Designing a minibinder against a CinA C-terminal domain

A surface that mixes hydrophobic side chains with charged and polar groups poses a double problem: a binder must cover the former while replacing the hydrogen bonds that the latter make with water. Here that surface spans helices, strands and loops of a bacterial CinA C-terminal domain-containing protein. Every structure and outcome below is computed, and none comes from a binding measurement.

Target sequence: MADPTAPVKDIAQLAQQHGFTVGAAESLTGGAISSALAQGEGAADWYHGTVVSYHKTVKFDLLGVTPGPVITERCAIEMAQGATRVLEADAVVSTTGAGGPDEEEGHPPGTVYVGVMVRGEVTCSKLELDGDPEEIVQEATQRSLELLLEQLRAATG

Starting binder, 79 residues: SKKYKLNKPLPPGKKANIIVLAPGEVEVDGDEVIVKARGIEFVFDRDDVLSVSLDPKFPAVRFLAGDDAKAPKIRRLKR

This is the structural model for those sequences.
Amino acid sequence: MADPTAPVKDIAQLAQQHGFTVGAAESLTGGAISSALAQGEGAADWYHGTVVSYHKTVKFDLLGVTPGPVITERCAIEMAQGATRVLEADAVVSTTGAGGPDEEEGHPPGTVYVGVMVRGEVTCSKLELDGDPEEIVQEATQRSLELLLEQLRAATG
Amino acid sequence: SKKYKLNKPLPPGKKANIIVLAPGEVEVDGDEVIVKARGIEFVFDRDDVLSVSLDPKFPAVRFLAGDDAKAPKIRRLKR
Repeated sequence: MADPTAPVKDIAQLAQQHGFTVGAAESLTGGAISSALAQGEGAADWYHGTVVSYHKTVKFDLLGVTPGPVITERCAIEMAQGATRVLEADAVVSTTGAGGPDEEEGHPPGTVYVGVMVRGEVTCSKLELDGDPEEIVQEATQRSLELLLEQLRAATG
Repeated sequence: SKKYKLNKPLPPGKKANIIVLAPGEVEVDGDEVIVKARGIEFVFDRDDVLSVSLDPKFPAVRFLAGDDAKAPKIRRLKR
């Protein structure tokens, strides 16, 4: 059964057990990843915050993303790298994509790139999600948290 | 809602950004809004700030994005 906060329980356990500090960089998800992480057990000890960047200026100037298109693998990776620095977190998940209802940067709604950086190792996943904007945001949130958890497990296995 | 300081509406045609730091503090000091967490300060021009969250679980600043808005300055505190 899908529970939007289910990955957070395991993320919190790993963060407490292994001393991870966790952050996020959001765009289309608008703070939903932050809300989920903040509810994790012991979050005050491991959760370092989130940057929500609706506008490209925040991506370029605060997160250090190379100017250019933002619905890209490179942007997701650079958002994660920037958030690691800005939030002083050693595990960060980033999301950027087309939330809809219209296409953005030539991408149909539901095109989402998710970056994860854990202690210097970075990955990026491309998602092709269905639904209206609310459903896209909900699924992007869930999938981003699952990908973060997957990389935390890989780093500790 | 009434749990915010500087609760200004988003101007037509503009977008907003948000920074959330937990654990952290948000201070309004004259013409600046300062988000403090873990020895780092994010310093905003108060005129660019739309709202400041008073929720201790989600200390946050919602601020204006666009052509004339500036990213916050970042400072490290020696402590």

Each trial alters the current lead, the best design so far. Residues belong to the binder unless marked as the target's.

Trial 1. The starting design has no reliable pose on the target. What does Arg38Gln/Ile74Trp do, removing a loop charge and enlarging a strand residue? Result: Predicted affinity decreases. The pose remains uncertain, so contacts cannot explain why.

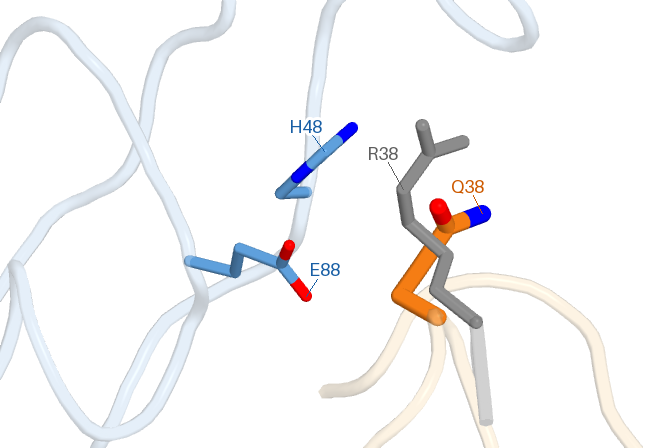
Arg38Gln beside target His48 and Glu88, with the old side chain gray, the new one orange and target residues blue. Each close-up shows one of several predicted models, with close polar atoms joined by dashes; the text goes by what most predictions agree on, which may be fewer bonds.

Trial 2. How does Asn17Tyr/Ile18Leu/Ala22Met fare, altering two first-strand residues and a nearby loop residue, none with known contacts? Result: It scores below the starting design. The added hydrophobic bulk yields no dependable pose to interpret.

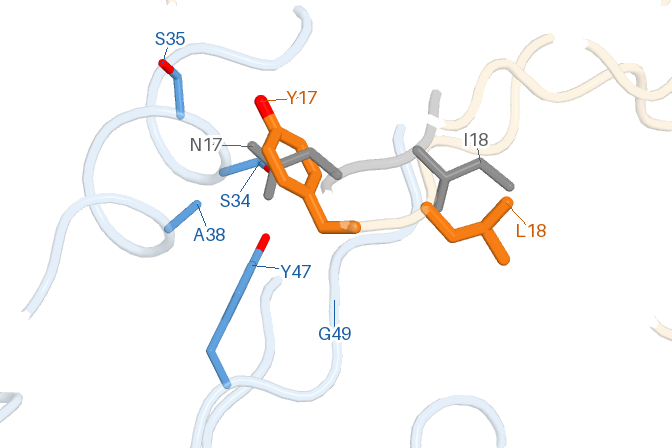
Asn17Tyr/Ile18Leu near target Ser34, Ala38 and Tyr47, with the old binder laid onto the new pose.

Trial 3. What follows from Ile18Val/Ala22Glu, which trims the strand residue and puts a negative charge in the loop? Result: Predicted affinity decreases. The binder still cannot be placed reliably, leaving the cause open.

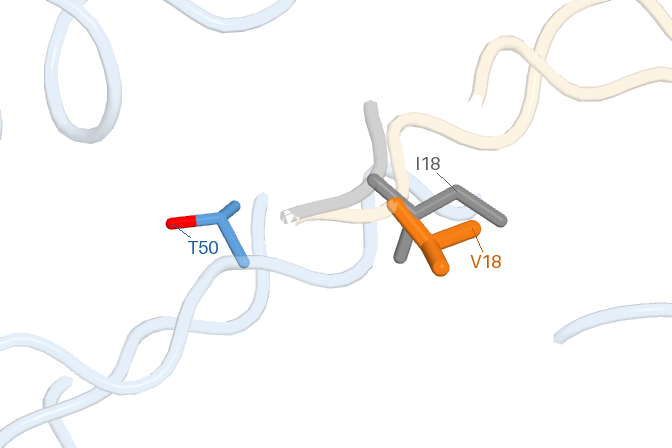
Ile18Val near target Thr50, with the old binder laid onto the new pose.

Trial 4. Ile19Leu moves a branch point in a first-strand side chain with no established contacts. Does that matter? Result: Predicted affinity increases, and the variant becomes the current lead. A pose emerges in which Leu19 only grazes target Thr50 and Val51. Leucine's shape may help its strand settle against the target, since it adds little direct contact.

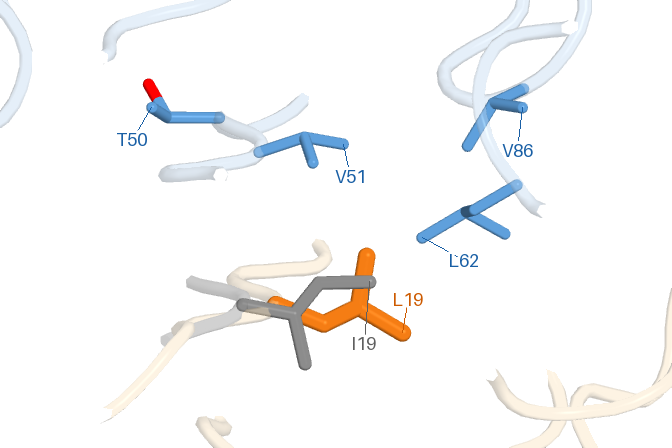
Ile19Leu with target Thr50, Val51, Leu62 and Val86.

Trial 5. Ala60, in the sixth strand, has no lasting contact with the target. What does Ala60Pro do? Result: The variant scores below the current lead. Pro60 has no lasting contact either; its constrained backbone and missing amide hydrogen may disturb the binder's own sheet.

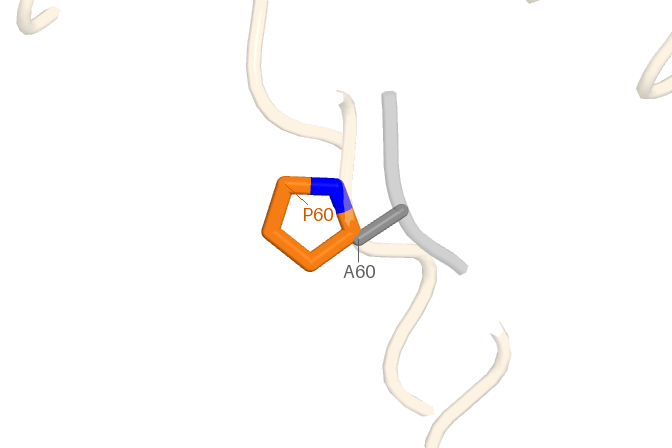
Ala60Pro, with no target residue close enough to draw.

Trial 6. Asn17 hydrogen-bonds to the backbone of target Tyr54 and His55 and to that histidine's side chain, and rests against target Val58. Loop residue Phe58 lies against target Ala38, Ala43 and Tyr47. How does Asn17Val/Phe58Tyr fare? Result: Predicted affinity decreases sharply, and the pose becomes unreliable. Valine cannot make asparagine's side-chain hydrogen bonds, and tyrosine's hydroxyl may suit the nonpolar patch poorly. Either could be responsible.

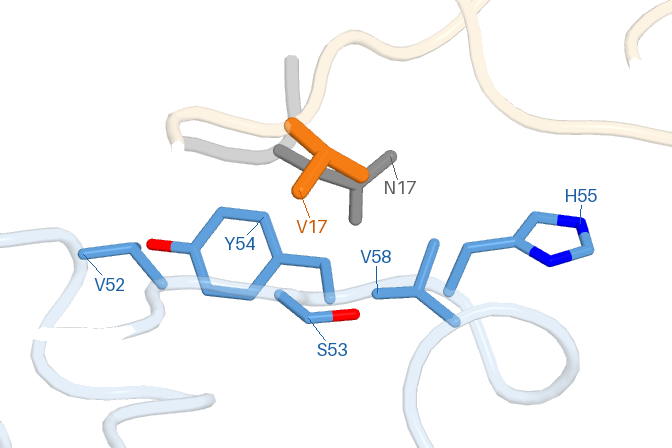
Asn17Val with target Tyr54, His55 and Val58.

Trial 7. Asn17Val/Phe58Lys/Ala65Thr alters the same two residues plus loop residue Ala65, whose backbone hydrogen-bonds to target His55. What happens? Result: It scores far below the current lead, with no trustworthy pose. The recurrence of Asn17Val casts suspicion on it, but both trials also remove Phe58.

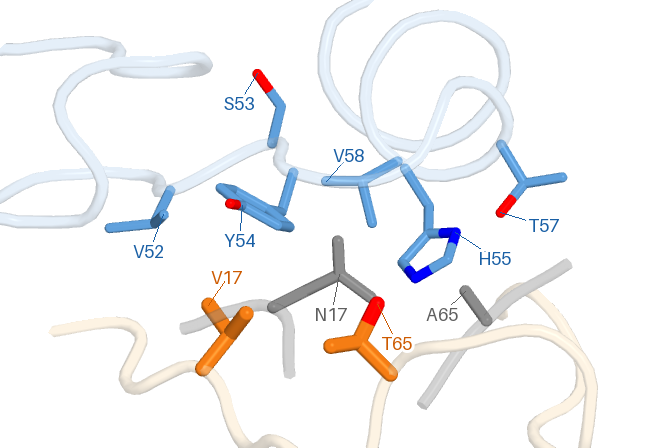
Asn17Val/Ala65Thr with target Tyr54, His55, Thr57 and Val58.

Trial 8. Loop residue Lys15 leans on target Tyr54. What is the effect of Lys15Leu? Result: Predicted affinity decreases steeply, and the binder loses its defined placement. Lysine's long, flexible chain may cover the ring while keeping a charged tip in water, which leucine cannot do.

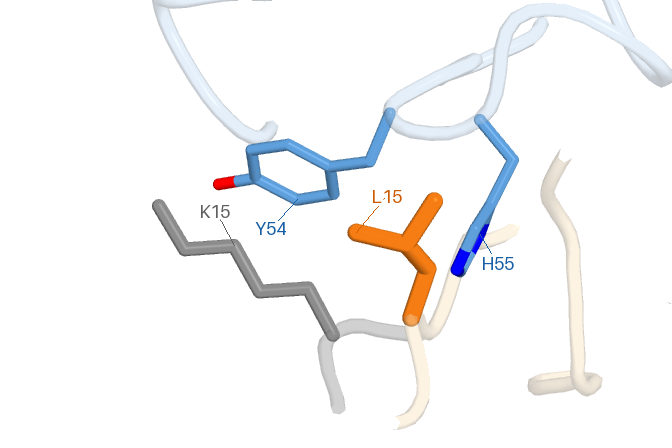
Lys15Leu near target Tyr54 and His55, with the variant laid onto the earlier pose.

Trial 9. Leu21 brushes target His48, Val86 and Leu87, while Phe63 meets target Val58. Arg38 contacts target His48, hydrogen-bonds to the backbone of target Leu87 and forms a salt bridge with target Glu88. What does Leu21Tyr/Arg38Tyr/Phe63Gln do? Result: The variant scores far below the current lead and cannot be placed confidently. Lost polar bonds, lost aromatic packing and crowding at position 21 are all plausible causes.

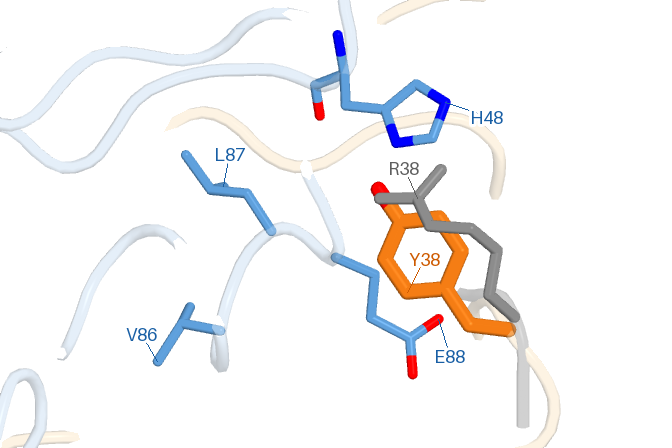
Arg38Tyr near target His48, Leu87 and Glu88, with the variant laid onto the earlier pose.

Trial 10. Loop residue Ala16 skims target Tyr54, and Ile18 meets target Val52 through packing and a backbone hydrogen bond. How does Ala16Pro/Ile18Met compare? Result: It scores above the current lead, and both changes carry forward. Met18 keeps the same contacts, Pro16 lightly touches target Val52 and Tyr54, and Arg76 loses its salt bridge to target Glu88. These contacts hardly explain the gain, though proline may stiffen the entry to the strand.

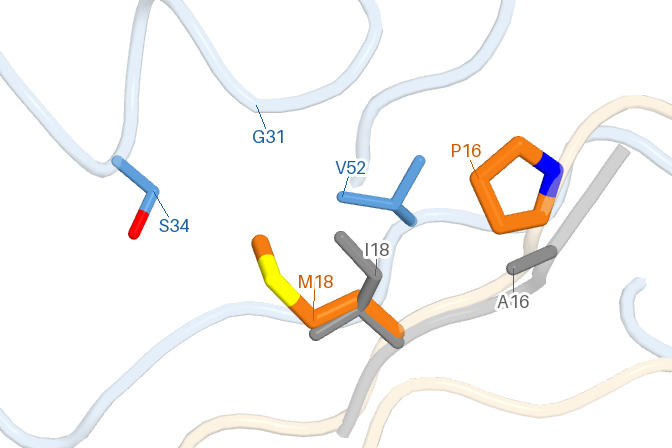
Ala16Pro/Ile18Met with target Gly31, Ser34 and Val52.

Trial 11. Met18 pairs with target Val52, whereas Ser53, in the fifth strand, has no persistent target contact. What comes of Met18Ile/Ser53Asn? Result: Predicted affinity decreases. Ile18 keeps the pairing, Asn53 finds no steady partner, and Arg38 gains a hydrogen bond to the backbone of target His48. Nothing in these contacts accounts for the decline.

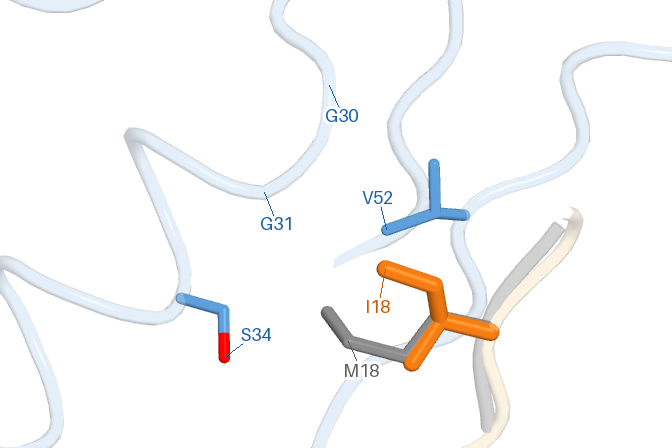
Met18Ile with target Gly30, Gly31, Ser34 and Val52.

Trial 12. Arg38 engages target His48, Leu87 and Glu88. What happens with Arg38Met, which keeps a long side chain but removes its charge? Result: Predicted affinity decreases greatly. Met38 retains only packing against target His48, and Ala22 loses its packing on that histidine. This single change suggests that the position needs arginine's polar, charged head.

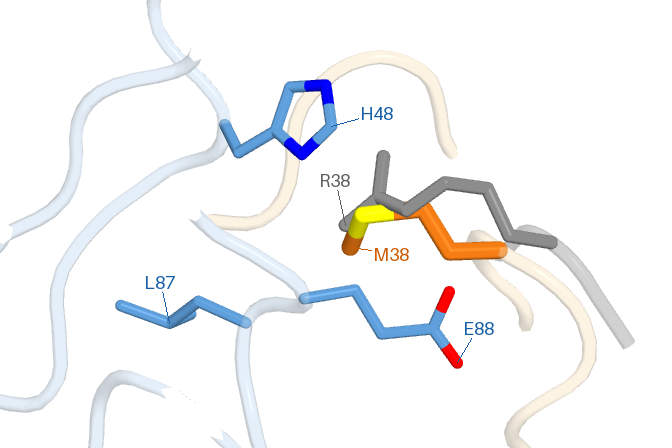
Arg38Met with target His48, Leu87 and Glu88.

Trial 13. Met18 sits against target Val52, while loop residues Pro23 and Leu64 have no steady target partners. How does Met18Ile/Pro23Gly/Leu64Phe fare? Result: It scores far above the current lead and replaces it. Phe64 now rests on target His55, Ile18 preserves the strand pairing, and Gly23 remains unengaged. Asn17 gains a hydrogen bond to target His55, and Lys57 reaches target Ala44. Arg38 bonds to the backbone of target His48, giving up its bond to target Leu87 and salt bridge to target Glu88. The new aromatic contact may explain the gain, but glycine's flexibility could contribute, and no change is isolated.

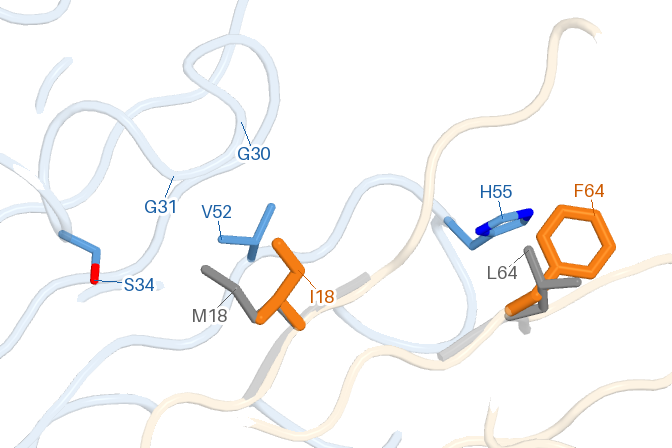
Met18Ile/Leu64Phe with target Ser34, Val52 and His55.

Trial 14. Phe58 covers target Ala38, Ala43, Ala44 and Tyr47, while loop residue Arg46 has no regular target contact. What does Arg46Lys/Phe58Lys do? Result: Predicted affinity decreases. Lys46 stays unengaged, and Lys58 merely grazes target Ser35 and Ala38. Ala22 gains contact with target Tyr47, but Lys57 leaves target Ala44 and Ile74 leaves target Val86. A charged chain probably covers the alanine-rich patch less well than a ring.

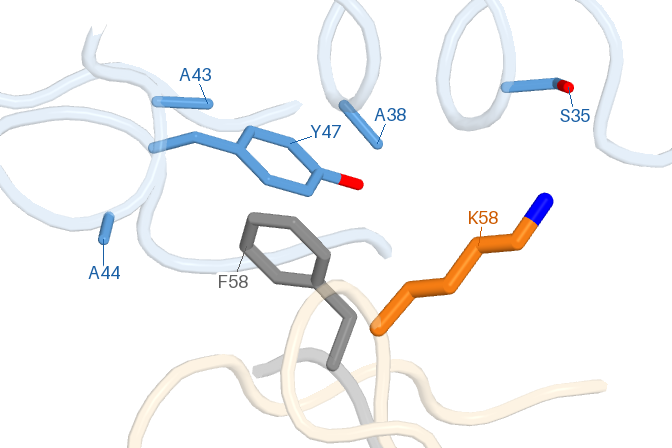
Phe58Lys with target Ser35, Ala38, Ala43, Ala44 and Tyr47.

Trial 15. Ala22 packs against target His48 and shares a backbone hydrogen bond with it, while loop residue Pro72 touches target Leu62. What follows from enlarging both with Ala22Met/Pro72Phe? Result: The variant scores below the current lead. Met22 adds contact with target Tyr47, and Phe72 with target Val58 and Asp61. However, Lys57 and Phe58 lose target Ala44, and Phe58 also loses target Ala43. The extra bulk may shift that loop off its patch.

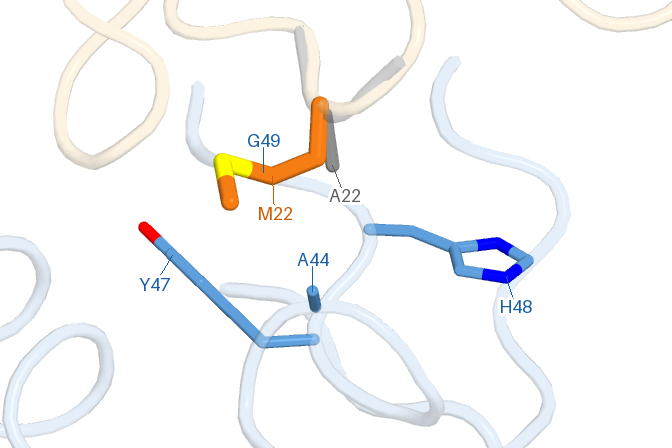
Ala22Met with target Ala44, Tyr47, His48 and Gly49.

Trial 16. Ile18 pairs with target Val52, strand residue Phe42 covers target Leu62 and Val86, and loop residue Ala71 meets target Asp61 and Leu62. How does Ile18Trp/Phe42Gln/Ala71His compare? Result: Predicted affinity decreases sharply, and no reliable pose remains. Tryptophan and histidine may crowd the interface, while glutamine is probably a poor partner for the hydrophobic patch.

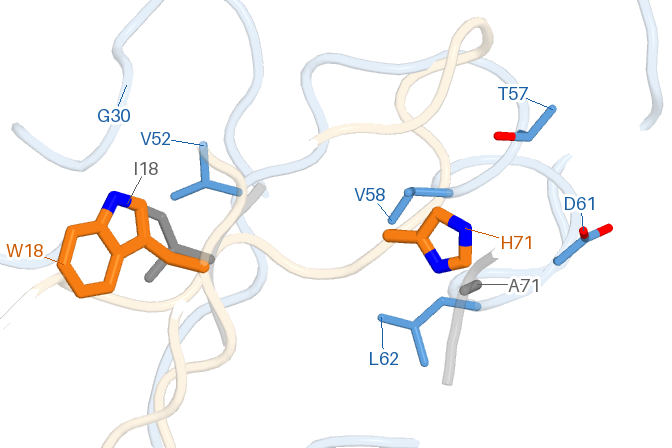
Ile18Trp/Ala71His near target Val52, Asp61 and Leu62, with the variant laid onto the earlier pose.

Trial 17. Ala22 adjoins target His48, Phe42 meets target Leu62 and Val86, and Phe58 covers the alanine-rich patch. What is the effect of Ala22Glu/Phe42Met/Phe58Tyr? Result: It scores far below the current lead, with an uncertain pose. Added polarity at positions 22 and 58 or the missing ring at 42 could be responsible; their effects cannot be separated.

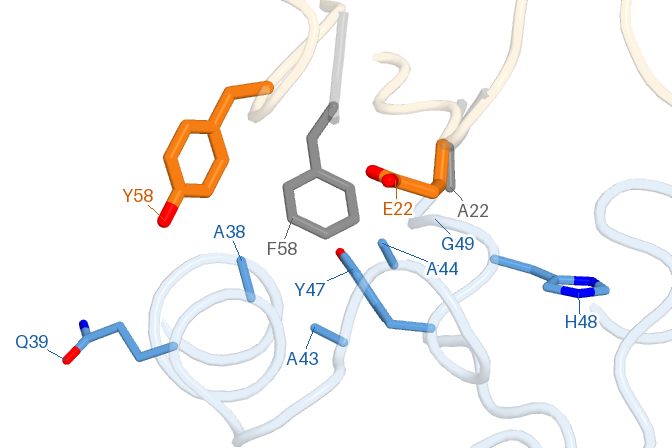
Ala22Glu/Phe58Tyr with target Ala38, Ala43, Tyr47 and His48.

Trial 18. Pro16 makes glancing contact with target Val52 and Tyr54. What does Pro16Phe do? Result: Predicted affinity decreases. Phe16 only brushes target Tyr54, while Phe64 parts from target His55 and Ala71 from target Leu62. Proline's value here may lie in shaping the backbone so that other residues reach their partners.

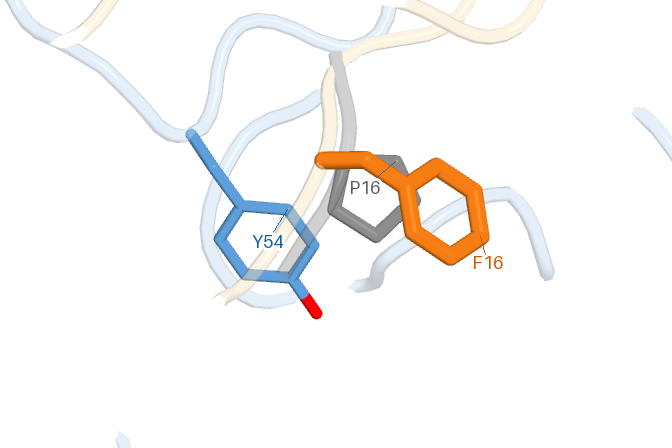
Pro16Phe beside target Tyr54.

The best design overall comes from trial 13 and differs from the start by Ala16Pro/Ile19Leu/Pro23Gly/Leu64Phe, position 18 having returned to isoleucine. It scores far above the starting design, and its interface is confidently predicted.

Final sequence: SKKYKLNKPLPPGKKPNILVLAGGEVEVDGDEVIVKARGIEFVFDRDDVLSVSLDPKFPAVRFFAGDDAKAPKIRRLKR

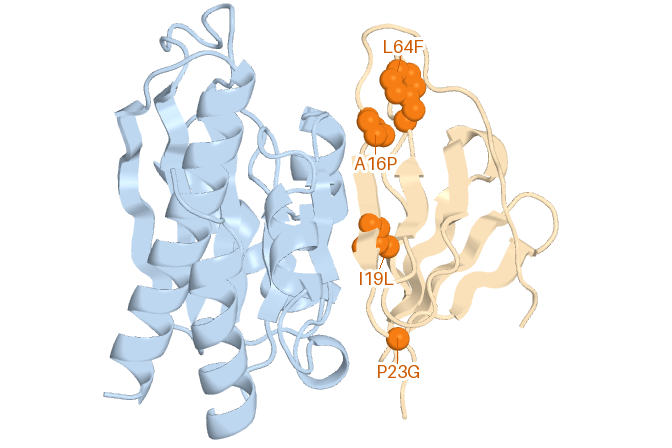
The final complex, with the target pale blue, the binder pale orange and side chains that differ from the start as orange spheres.

The predictions favor a binder that pairs backbone to backbone with the target, joining Ile18, Val20 and Ala22 to target Val52, Thr50 and His48, respectively. Leucine is preferred to isoleucine at 19, and proline to phenylalanine at 16. At one end of this pairing, Lys15, the hydrogen-bonding Asn17 and the aromatic Phe64 gather around target Tyr54 and His55. At the other, arginine is favored at 38, where it bonds to target His48. Nearby, Ile40 rests on target Glu88, and Arg76 forms a salt bridge with that glutamate in the final model.

Nonpolar side chains carry much of the remaining modelled interface: Phe58 on the alanine-rich patch, Phe63 on target Val58, Phe42 and Ile74 on target Leu62 and Val86, and compact Ala71 and Pro72 beside them. Single changes argue against leucine at 15, methionine at 38 and proline at 60. With less certainty, because the changes come in groups, the predictions also disfavor replacing Asn17 or the phenylalanines at 42, 58 and 63, and adding bulk at 22, 71, 72 or 74.